The target is thioredoxin-dependent peroxiredoxin from Pseudomonadota, possibly a single domain of it: MNVGDTIPDFTFTATNGLQAKLSDYRGQNVVLYFYPKDATPGCTTEGQNFRDAYPQFRNLNTQIFGVSRDSLKSHENFKAKQNFPFELITDSDEHLCQLFDVIKMKSMYGKQVRGIERSTFLIDAEGKLKKEWRKLSVKGHIDDVLSSLK
The starting antibody, heavy chain (H:) then light chain (L:), each numbered sequentially from its first residue: VH: EVQLVESGGGLVKPGGSLRLSCAASGFIFSNHRMNWVRQAPGKGLEWVGRILNGANNSPTDYAAPVKGRFTISRDDSKNTLYLQMNSLKSEDTAVYYCTTRILPEGDDKHIDYWGQGTLVTVSS VL: QSVLTQPPSVSGAPGQRVTISCTGSSSTIGEDLYIYWYQQLPGTAPKLIIYGNDKRASGVPDRFSASKSGPSASLAITGLQAEDEADYYCQSFDIALGFRTVFGTGTKVTVL

This is the structural model for those sequences.
Amino acid sequence: MNVGDTIPDFTFTATNGLQAKLSDYRGQNVVLYFYPKDATPGCTTEGQNFRDAYPQFRNLNTQIFGVSRDSLKSHENFKAKQNFPFELITDSDEHLCQLFDVIKMKSMYGKQVRGIERSTFLIDAEGKLKKEWRKLSVKGHIDDVLSSLK
Amino acid sequence: EVQLVESGGGLVKPGGSLRLSCAASGFIFSNHRMNWVRQAPGKGLEWVGRILNGANNSPTDYAAPVKGRFTISRDDSKNTLYLQMNSLKSEDTAVYYCTTRILPEGDDKHIDYWGQGTLVTVSS
Amino acid sequence: QSVLTQPPSVSGAPGQRVTISCTGSSSTIGEDLYIYWYQQLPGTAPKLIIYGNDKRASGVPDRFSASKSGPSASLAITGLQAEDEADYYCQSFDIALGFRTVFGTGTKVTVL
């Protein structure tokens, strides 16, 4: 999957009872951000930064979804504790992770660990991949994403 | 205020055709998938088919009993959903509803909207 | 064709509790699929009362509750009142058939 490609449609299940298809969001931009695990420091900071900028995204006709392999119950707790105004998609079977190729081997505490590489995908109103950020640092990331929408 | 208003129902003979309309207002019609659901007198709800939003070139899907006989279309410039019913059978006799579920923002509760329905009677 | 099976009827006296079951398959009642519940009063269009397995829609009193476990879902009405007499439908999607809408067979609730 390359920039400019149409994202294959998919169904997803998320917090707040949301069950939909990606194609339901045609006509607006969609930011999907993949993160390793709920309620960890980096993932909390990333979510908070998206939360704090959410009004700016909506003014740019852009929806945000966080994606991890955590359970729906974990996602509901994380969303509630952090007061996220957007939904968290559960990808426990790794279907979205495989589609976006975000599972990587990485070194953690001297061991090779299989997990989500922190990534963000900007999908335009026609359902095409506009930009991707892979192996990203949380610092400054939201400003980069906003700049790509302007 | 969101409204869905069906029209075009009536009496038709087996083998005949009928076109239903659903006029929509109060939301951005082109951003939402739409469904037709029917209910035979004294019976339960039966999904008839779905059309995706206009930005997808409006793909459709149908329940097996109606596939090949019914066609769903939409005109986003008129905020109108259509159901073309051909080769009608007595078992197609039902109240036909158009319906949609609005995608929530943030912690908003889910809302779906249904029209009041239009009666189609297929009888010789 | 996908089917969500419900009992045809349940009944209870005012103030009692009734439950309505909804049984499907892994493609219609699975871990990552939501169950919705509708109330249909006589002569009216259906009204969404439960979404996301257990979340009440706006204006739905807390005596309505729902849950999902394995291949089954359940709607409970406590403190049964005369106005609760209606037909009730569960609803899901069938992911094996391209995300098609599936309604349950329906349950008539009678208040004695």
């Amino acid at each position: 999957m390359n920039v400019g490609d149409t994202i294959p449609d998919f169904t997803f299940t998320a917090t707040n009872g949301l069950q939909a298809k990606l194609s339901d969001y045609r006509g607006q931009n969609v930011v999907l951000y993949f993160y390793p695990k709920d309620a960890t420091p980096g993932c909390t900071t990333e979510g908070q930064n998206f939360r704090d900028a959410y009004p700016q995204f909506r003014n740019l006709n852009t929806q945000i979804f966080g994606v991890s392999r955590d359970s729906l119950k974990s996602h509901e707790n994380f969303k509630a504790k952090q007061n996220f105004p957007f939904e968290l998609i559960t990808d426990s079977d790794e279907h979205l992770c495989q589609l976006f190729d975000v599972i990587k081997m990485k070194s953690m505490y001297g061991k090779q660990v299989r997990g989500i590489e922190r990534s963000t995908f900007l999908i335009d109103a026609e359902g095409k991949l506009k930009k991707e950020w892979r192996k990203l640092s949380v610092k400054g990331h939201i400003d980069d994403v906003l700049s790509s929408l302007k | 205020e969101v409204q869905l208003v069906e029209s075009g129902g009536g009496l038709v003979k087996p083998g005949g055709s009928l076109r239903l309309s659903c006029a929509a207002s109060g939301f951005i019609f082109s951003n939402h998938r739409m469904n037709w659901v029917r209910q035979a007198p004294g019976k339960g709800l039966e999904w008839v088919g779905r059309i995706l939003n206009g930005a997808n070139n409006s793909p459709t899907d149908y329940a097996a009993p109606v596939k090949g006989r019914f066609t769903i279309s939409r005109d986003d410039s008129k905020n109108t959903l259509y159901l073309q019913m051909n080769s009608l059978k007595s078992e197609d006799t039902a109240v036909y509803y158009c319906t949609t579920r609005i995608l929530p923002e943030g912690d908003d509760k889910h809302i779906d909207y249904w029209g009041q329905g239009t009666l189609v009677t297929v009888s010789s | 064709q996908s089917v969500l099976t419900q009992p045809p009827s349940v009944s209870g006296a005012p103030g009692q509790r009734v439950t309505i079951s909804c049984t499907g398959s892994s493609s219609t009642i699975g871990e990552d699929l939501y169950i919705y519940w509708y109330q249909q009063l006589p002569g009216t269009a259906p009204k969404l009362i439960i979404y996301g397995n257990d979340k009440r829609a706006s204006g739905v009193p807390d005596r309505f509750s729902a849950s999902k476990s394995g291949p089954s879902a359940s709607l409970a009405i406590t403190g049964l009142q005369a106005e609760d007499e209606a037909d009730y439908y569960c609803q899901s999607f069938d992911i094996a058939l391209g995300f098609r809408t599936v309604f349950g067979t329906g349950t008539k609730v009678t208040v004695l």

Every structure and every effect on binding described here is a computer prediction; none has been measured.

## Round 1: H:107

Does H:aspartate 107 to tyrosine improve the affinity of this binder for the target? Yes, predicted affinity improves, and the mutation joins the working design.

Position 107 sits in CDR-H3. The original H:Asp107 forms a salt bridge with the target's Lys79. H:Tyr107 gives up that charge pairing, but its side chain hydrogen-bonds to the backbone of target Lys79 and Phe84 and rests against Lys79. A likely reason for the gain is the larger contact surface of an aromatic ring, which here more than replaces one salt bridge.

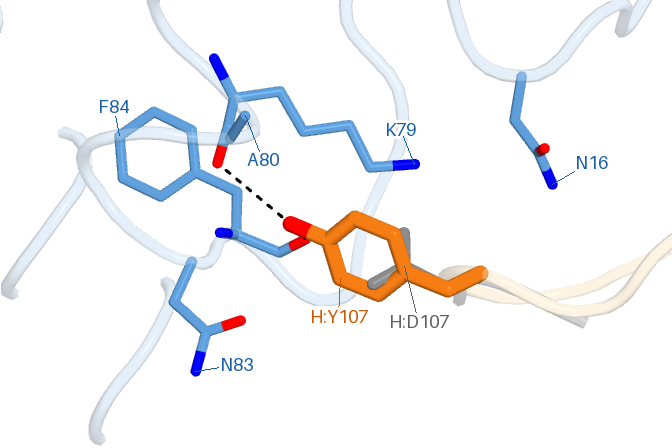
H:aspartate 107 to tyrosine, with the old side chain in gray, the new one in orange, and target residues Asn16, Lys79, Ala80, Asn83 and Phe84 in blue. Dashes in these pictures mark polar contacts in a single prediction; the text counts only contacts that most of the models share.

## Round 2: H:55 and H:105

Would you expect H:alanine 55 to aspartate, together with H:glutamate 105 to proline, to loosen this binder's hold on the target? Yes, the hold is predicted to loosen greatly, so the working design stays as it was.

H:Ala55, in CDR-H2, lies against target Arg26. H:Glu105, in CDR-H3, forms a salt bridge with target Arg58. In the double mutant, neither new side chain can be placed with confidence, so no replacement contact can be claimed for either. Proline has no charge to offer Arg58, which probably contributes to the loss. Because the two mutations arrive together, their shares of the damage cannot be separated.

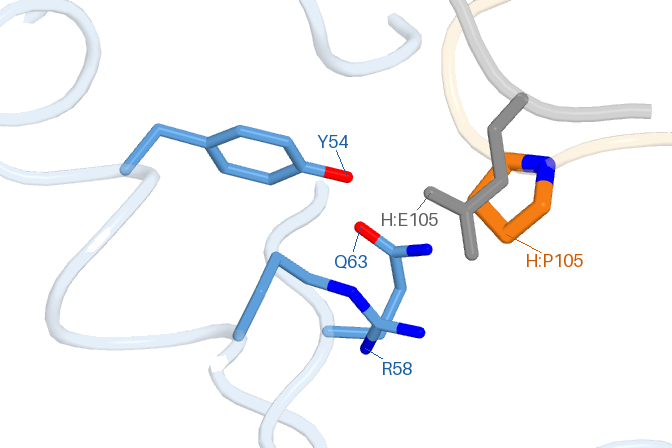
H:glutamate 105 to proline, laid onto the earlier design's pose, with target residues Tyr54, Arg58 and Gln63.

## Round 3: L:93

What is the verdict on L:phenylalanine 93 to tyrosine? Beneficial, by prediction, and the mutation is carried forward.

This CDR-L3 residue lies at the edge of the contact. L:Phe93 only brushes target Gln19, and L:Tyr93 does much the same. The one other recorded change is that L:Asp32 no longer sits close to the target's Asp93, a residue of the same negative charge. The direct contacts of position 93 do not explain the improvement. Tyrosine keeps the ring and adds a polar hydroxyl, but no new bond to the target accompanies it.

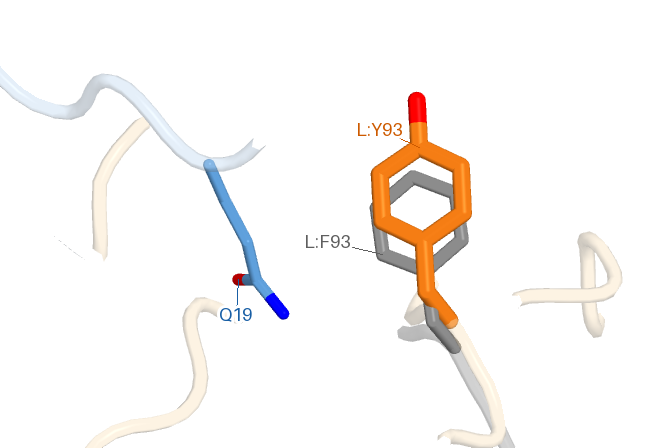
L:phenylalanine 93 to tyrosine, with target residue Gln19.

## Round 4: L:99

Does L:phenylalanine 99 to glycine improve the affinity of this binder for the target? No, predicted affinity drops by a large margin, and the working design keeps its phenylalanine.

L:Phe99 is in CDR-L3, where its ring covers target Thr11, Gln19, Ala20 and Lys21. Glycine has no side chain to cover them with, and its position in the model is uncertain. The simplest inference is that the interface misses the broad nonpolar surface that phenylalanine supplies.

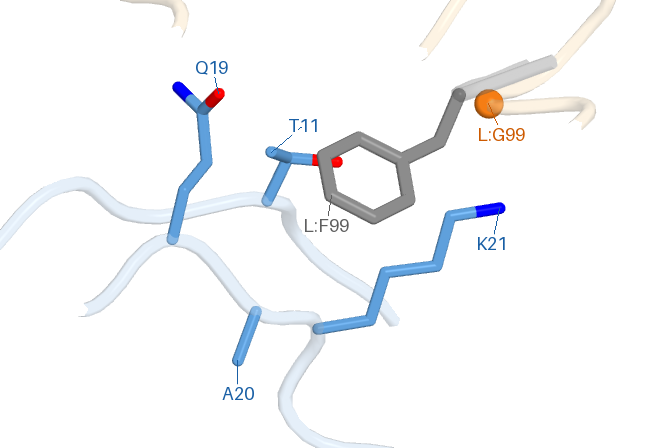
L:phenylalanine 99 to glycine, with target residues Thr11, Gln19, Ala20 and Lys21.

## Round 5: H:107 again

Would you expect H:tyrosine 107 to glutamate to loosen this binder's hold on the target? Yes, a much looser hold is predicted, and tyrosine stays.

In the working design, H:Tyr107 hydrogen-bonds to the backbone of target Lys79 and lies against that residue. An acid might seem a fair substitute, since the original aspartate paired with the same lysine. Yet the model cannot settle on a position for H:Glu107, so no salt bridge can be counted. Losing the aromatic surface probably hurts, but the contacts do not explain why the drop is so large.

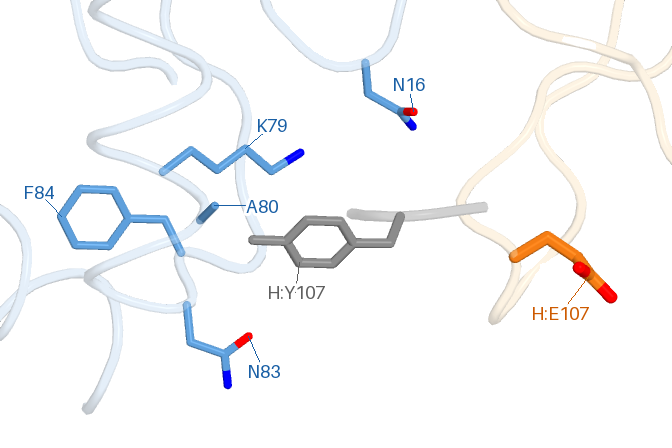
H:tyrosine 107 to glutamate, laid onto the earlier design's pose, with target residues Asn16, Lys79, Ala80, Asn83 and Phe84.

## Round 6: H:106 and L:99

What is the verdict on H:glycine 106 to arginine combined with L:phenylalanine 99 to methionine? Strongly detrimental, by prediction; neither mutation is kept.

H:Gly106 works through its backbone, which hydrogen-bonds to target Asn16, Lys79 and Glu87 and pairs with the backbone of Pro85. H:Arg106 holds no lasting contact with the target. Nearby, H:Asp108 loses its backbone hydrogen bond to Asn16, and the H:His110 side chain loses its bonds to the backbone of Asn16 and Gly17. L:Met99, by contrast, still covers Thr11, Gln19, Ala20 and Lys21. On the light chain, L:Tyr36 gains a hydrogen bond to the backbone of Gly17, and L:Tyr93 now lies against Gln19.

The losses cluster around H:106, suggesting that a large charged side chain fits poorly where glycine was. Still, the pair was tried together, so methionine is not cleared.

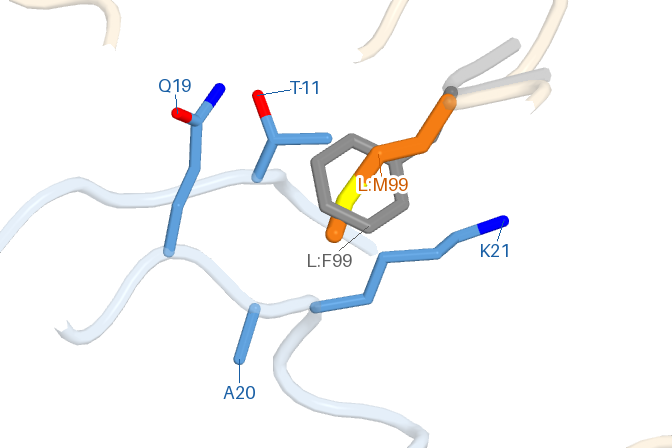
L:phenylalanine 99 to methionine, with target residues Thr11, Gln19, Ala20 and Lys21.

## Round 7: H:53

Does H:asparagine 53 to serine improve the affinity of this binder for the target? No, predicted affinity holds about steady, and the working design keeps asparagine.

From CDR-H2, the H:Asn53 side chain hydrogen-bonds to the backbone of target Asp24 and Arg26. The shorter H:Ser53 loses both bonds and merely grazes Ser23. Since so little changes overall, those two bonds probably add little net binding.

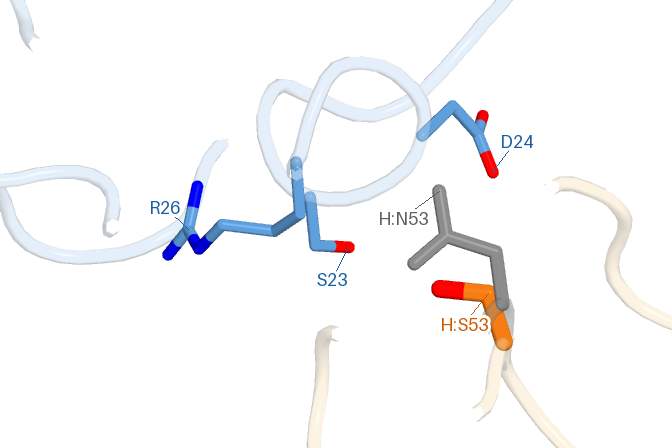
H:asparagine 53 to serine, with target residues Ser23, Asp24 and Arg26.

## Round 8: L:34

Would you expect L:tyrosine 34 to glutamine to loosen this binder's hold on the target? No, the predicted hold is about the same, and tyrosine remains in the working design.

L:Tyr34, in CDR-L1, lies against target Thr13, Gly17, Leu18, Gln19 and Leu72. Its side chain hydrogen-bonds to the backbone of Ala14, and its own backbone bonds to Gln19. L:Gln34 keeps both of those bonds and still touches Gly17, Gln19 and Leu72. It loses its packing against Thr13 and Leu18 but gains hydrogen bonds to Thr13 and to the backbone of Leu18. A fair inference is that glutamine's polar group makes up for the missing ring.

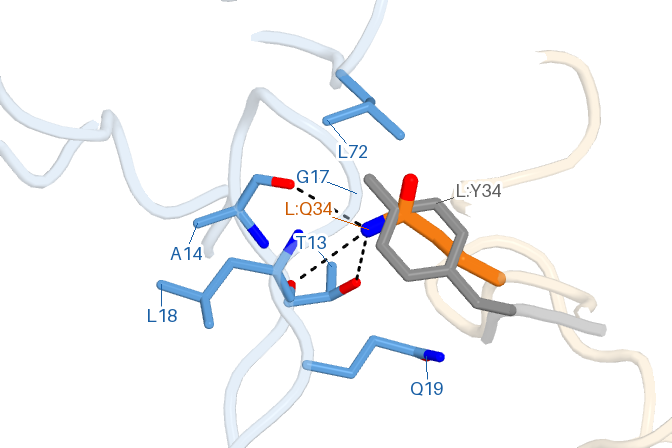
L:tyrosine 34 to glutamine, with target residues Thr13, Ala14, Gly17, Leu18, Gln19 and Leu72.

## Round 9: H:107 and L:93

What is the verdict on H:tyrosine 107 to isoleucine paired with L:tyrosine 93 to phenylalanine? Strongly detrimental, by prediction, and both tyrosines stay.

H:Ile107 loses the hydrogen bond to the backbone of target Lys79 and the contact with that residue, keeping only a light touch on Asn16. L:Phe93, which undoes the change from round 3, brushes Gln19 just as L:Tyr93 does. Two new hydrogen bonds, from the L:Asp32 backbone to Gln19 and from the L:Tyr36 side chain to the backbone of Gly17, do not rescue the design. Isoleucine is nonpolar but lacks an aromatic ring, which may be why it cannot stand in for tyrosine. The pairing leaves each mutation's share unresolved.

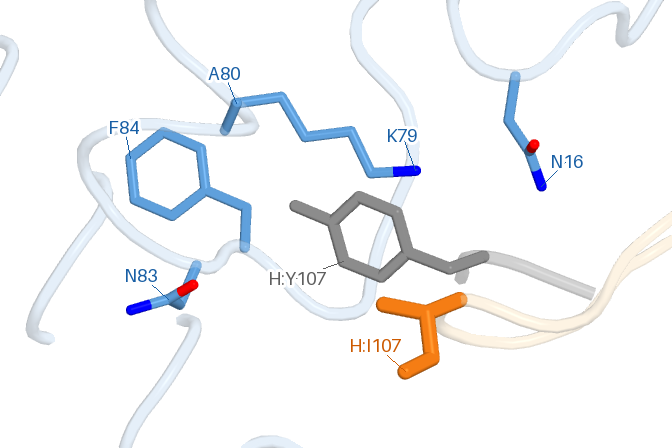
H:tyrosine 107 to isoleucine, with target residues Asn16, Lys79, Ala80, Asn83 and Phe84.

## Round 10: H:107 once more

Does H:tyrosine 107 to phenylalanine improve the affinity of this binder for the target? No, predicted affinity is about level, and tyrosine is retained.

Phenylalanine is tyrosine without the hydroxyl, so this round tests that group alone. The hydrogen bond to the backbone of target Lys79 disappears, while H:Phe107 spreads over Lys79, Asn83, Phe84 and Pro85. The ring therefore seems to matter more here than the hydroxyl.

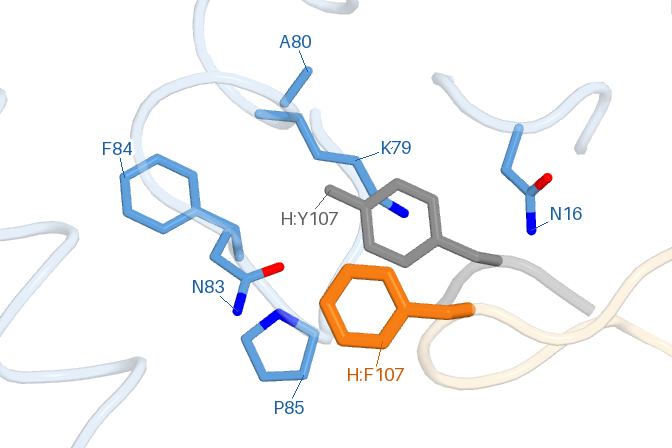
H:tyrosine 107 to phenylalanine, with target residues Asn16, Lys79, Ala80, Asn83, Phe84 and Pro85.

## Round 11: H:56

Would you expect H:asparagine 56 to aspartate to loosen this binder's hold on the target? Yes, it is predicted to loosen, and asparagine stays in the working design.

In CDR-H2, the H:Asn56 side chain hydrogen-bonds to the backbone of target Ser23 and lies against Ser23 and Arg26. H:Asp56 gains a salt bridge with Arg26 but loses its contacts with Ser23. Elsewhere, the L:Asp32 backbone gains a hydrogen bond to Gln19. The new charge pairing apparently does not repay what is lost at Ser23.

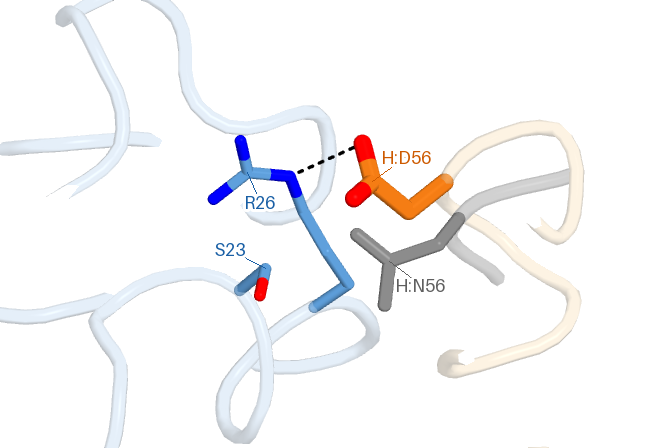
H:asparagine 56 to aspartate, with target residues Ser23 and Arg26.

## Round 12: L:99 again

What is the verdict on L:phenylalanine 99 to aspartate? Strongly detrimental, by prediction, so phenylalanine is kept.

With Lys21 among the target residues under L:Phe99, an acid might be hoped to form a salt bridge. The model gives H:Asp99's light-chain counterpart, L:Asp99, no dependable position, and no such bond appears. As with glycine, the likely cost is the loss of nonpolar surface over Thr11, Gln19, Ala20 and Lys21.

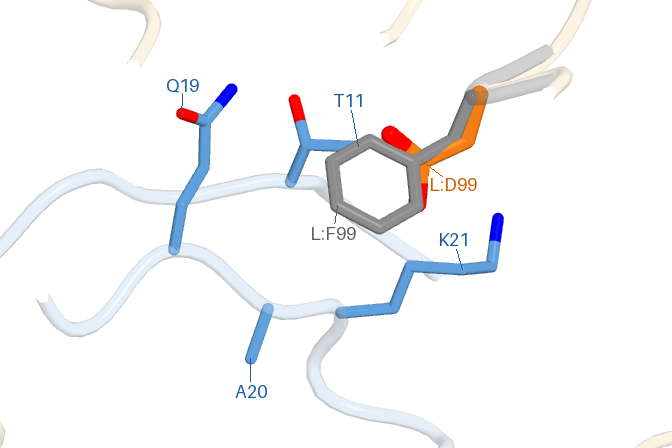
L:phenylalanine 99 to aspartate, laid onto the earlier design's pose, with target residues Thr11, Gln19, Ala20 and Lys21.

## Round 13: H:105 and H:110

Does H:glutamate 105 to aspartate, along with H:histidine 110 to phenylalanine, improve the affinity of this binder for the target? Yes, predicted affinity improves, and both mutations enter the working design.

Both positions are in CDR-H3. H:Asp105 keeps the salt bridge with target Arg58, lies against it, and adds a hydrogen bond to Tyr54. H:Phe110 gives up the histidine side chain's bonds to the backbone of Asn16 and Gly17, but covers both residues and hydrogen-bonds to Asn16 through its own backbone.

The loop's other contacts shift too. The H:Gly106 backbone trades its bonds to Asn16 and Lys79 for one to Tyr54, and H:Tyr107 moves from Lys79 to Pro85. L:Tyr36 gains a bond to the backbone of Gly17. Retained charge at 105 and added nonpolar surface at 110 both plausibly help, but the credit cannot be divided.

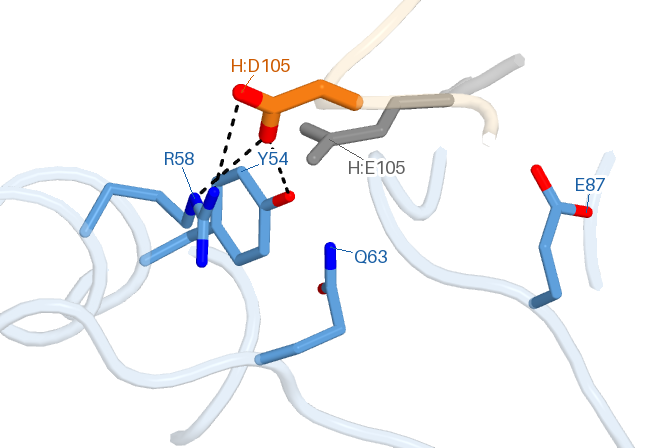
H:glutamate 105 to aspartate, with target residues Tyr54, Arg58, Gln63 and Glu87.

## Round 14: L:33 and L:93

Would you expect L:leucine 33 to threonine, with L:tyrosine 93 to arginine, to loosen this binder's hold on the target? Yes, a much looser hold is predicted, and neither mutation is adopted.

L:Leu33, in CDR-L1, lightly touches target Thr13 and Gln19; L:Thr33 reaches only Gln19. L:Tyr93 lies against Gln19, whereas L:Arg93 just grazes it. On the heavy chain, H:Asn53 loses its bond to the backbone of Arg26, and H:Phe110 loses both its backbone bond to Asn16 and its packing there. Less nonpolar surface on the light chain may contribute, but the contacts do not show which mutation does the harm.

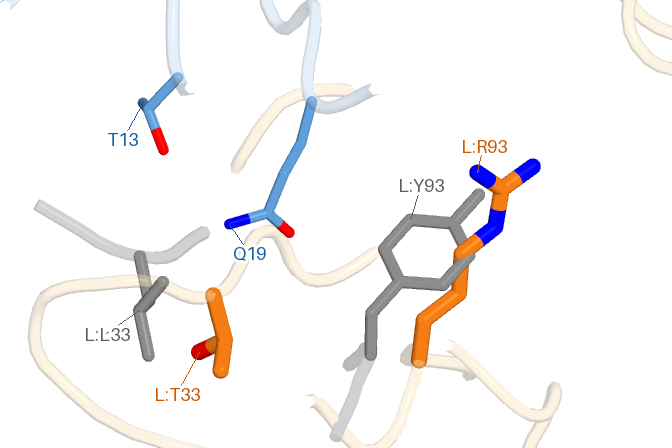
L:tyrosine 93 to arginine and L:leucine 33 to threonine, with target residues Thr13 and Gln19.

## The overall best

The best design is the one reached in round 13. It carries H:Tyr107, L:Tyr93, H:Asp105 and H:Phe110, and is predicted to bind far better than the starting antibody: VH: EVQLVESGGGLVKPGGSLRLSCAASGFIFSNHRMNWVRQAPGKGLEWVGRILNGANNSPTDYAAPVKGRFTISRDDSKNTLYLQMNSLKSEDTAVYYCTTRILPDGYDKFIDYWGQGTLVTVSS VL: QSVLTQPPSVSGAPGQRVTISCTGSSSTIGEDLYIYWYQQLPGTAPKLIIYGNDKRASGVPDRFSASKSGPSASLAITGLQAEDEADYYCQSYDIALGFRTVFGTGTKVTVL

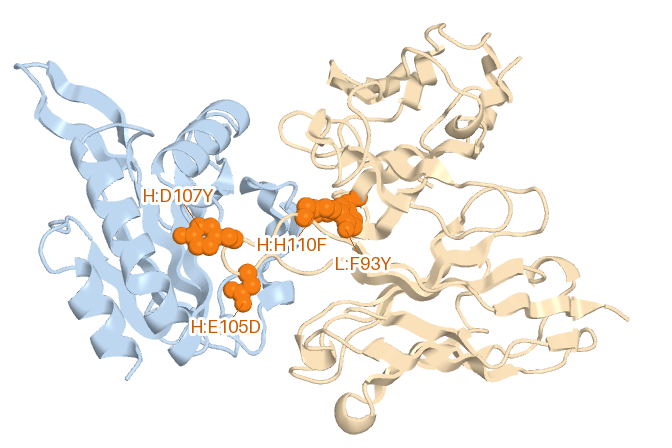
The whole final complex, with the target in pale blue, the binder in pale orange, and the side chains that differ from the start shown as orange spheres.

## What this target wants from a binder

The predictions favor a broad nonpolar side chain at L:99, over target Thr11, Gln19, Ala20 and Lys21. Phenylalanine serves well; glycine and aspartate each fail alone, and methionine remains unresolved. At H:107 they favor an aromatic ring: tyrosine and phenylalanine are about equal, glutamate is much worse, and isoleucine is doubtful.

At H:105, an acid suits target Arg58, and proline is best avoided, though it was tested only in company. Aspartate there and phenylalanine at H:110 are favored as a pair. H:106 is best left as glycine, whose backbone does the work; arginine there looks risky.

At H:56, asparagine is preferred to aspartate, even with Arg26 close by. At L:93, tyrosine is preferred to phenylalanine, for reasons the contacts leave open, and arginine is suspect. H:53 and L:34 are more forgiving: serine and glutamine, respectively, hold their ground. Above all, the predictions warn against adding a charge just because an opposite charge is near, if it costs contacts that already fit.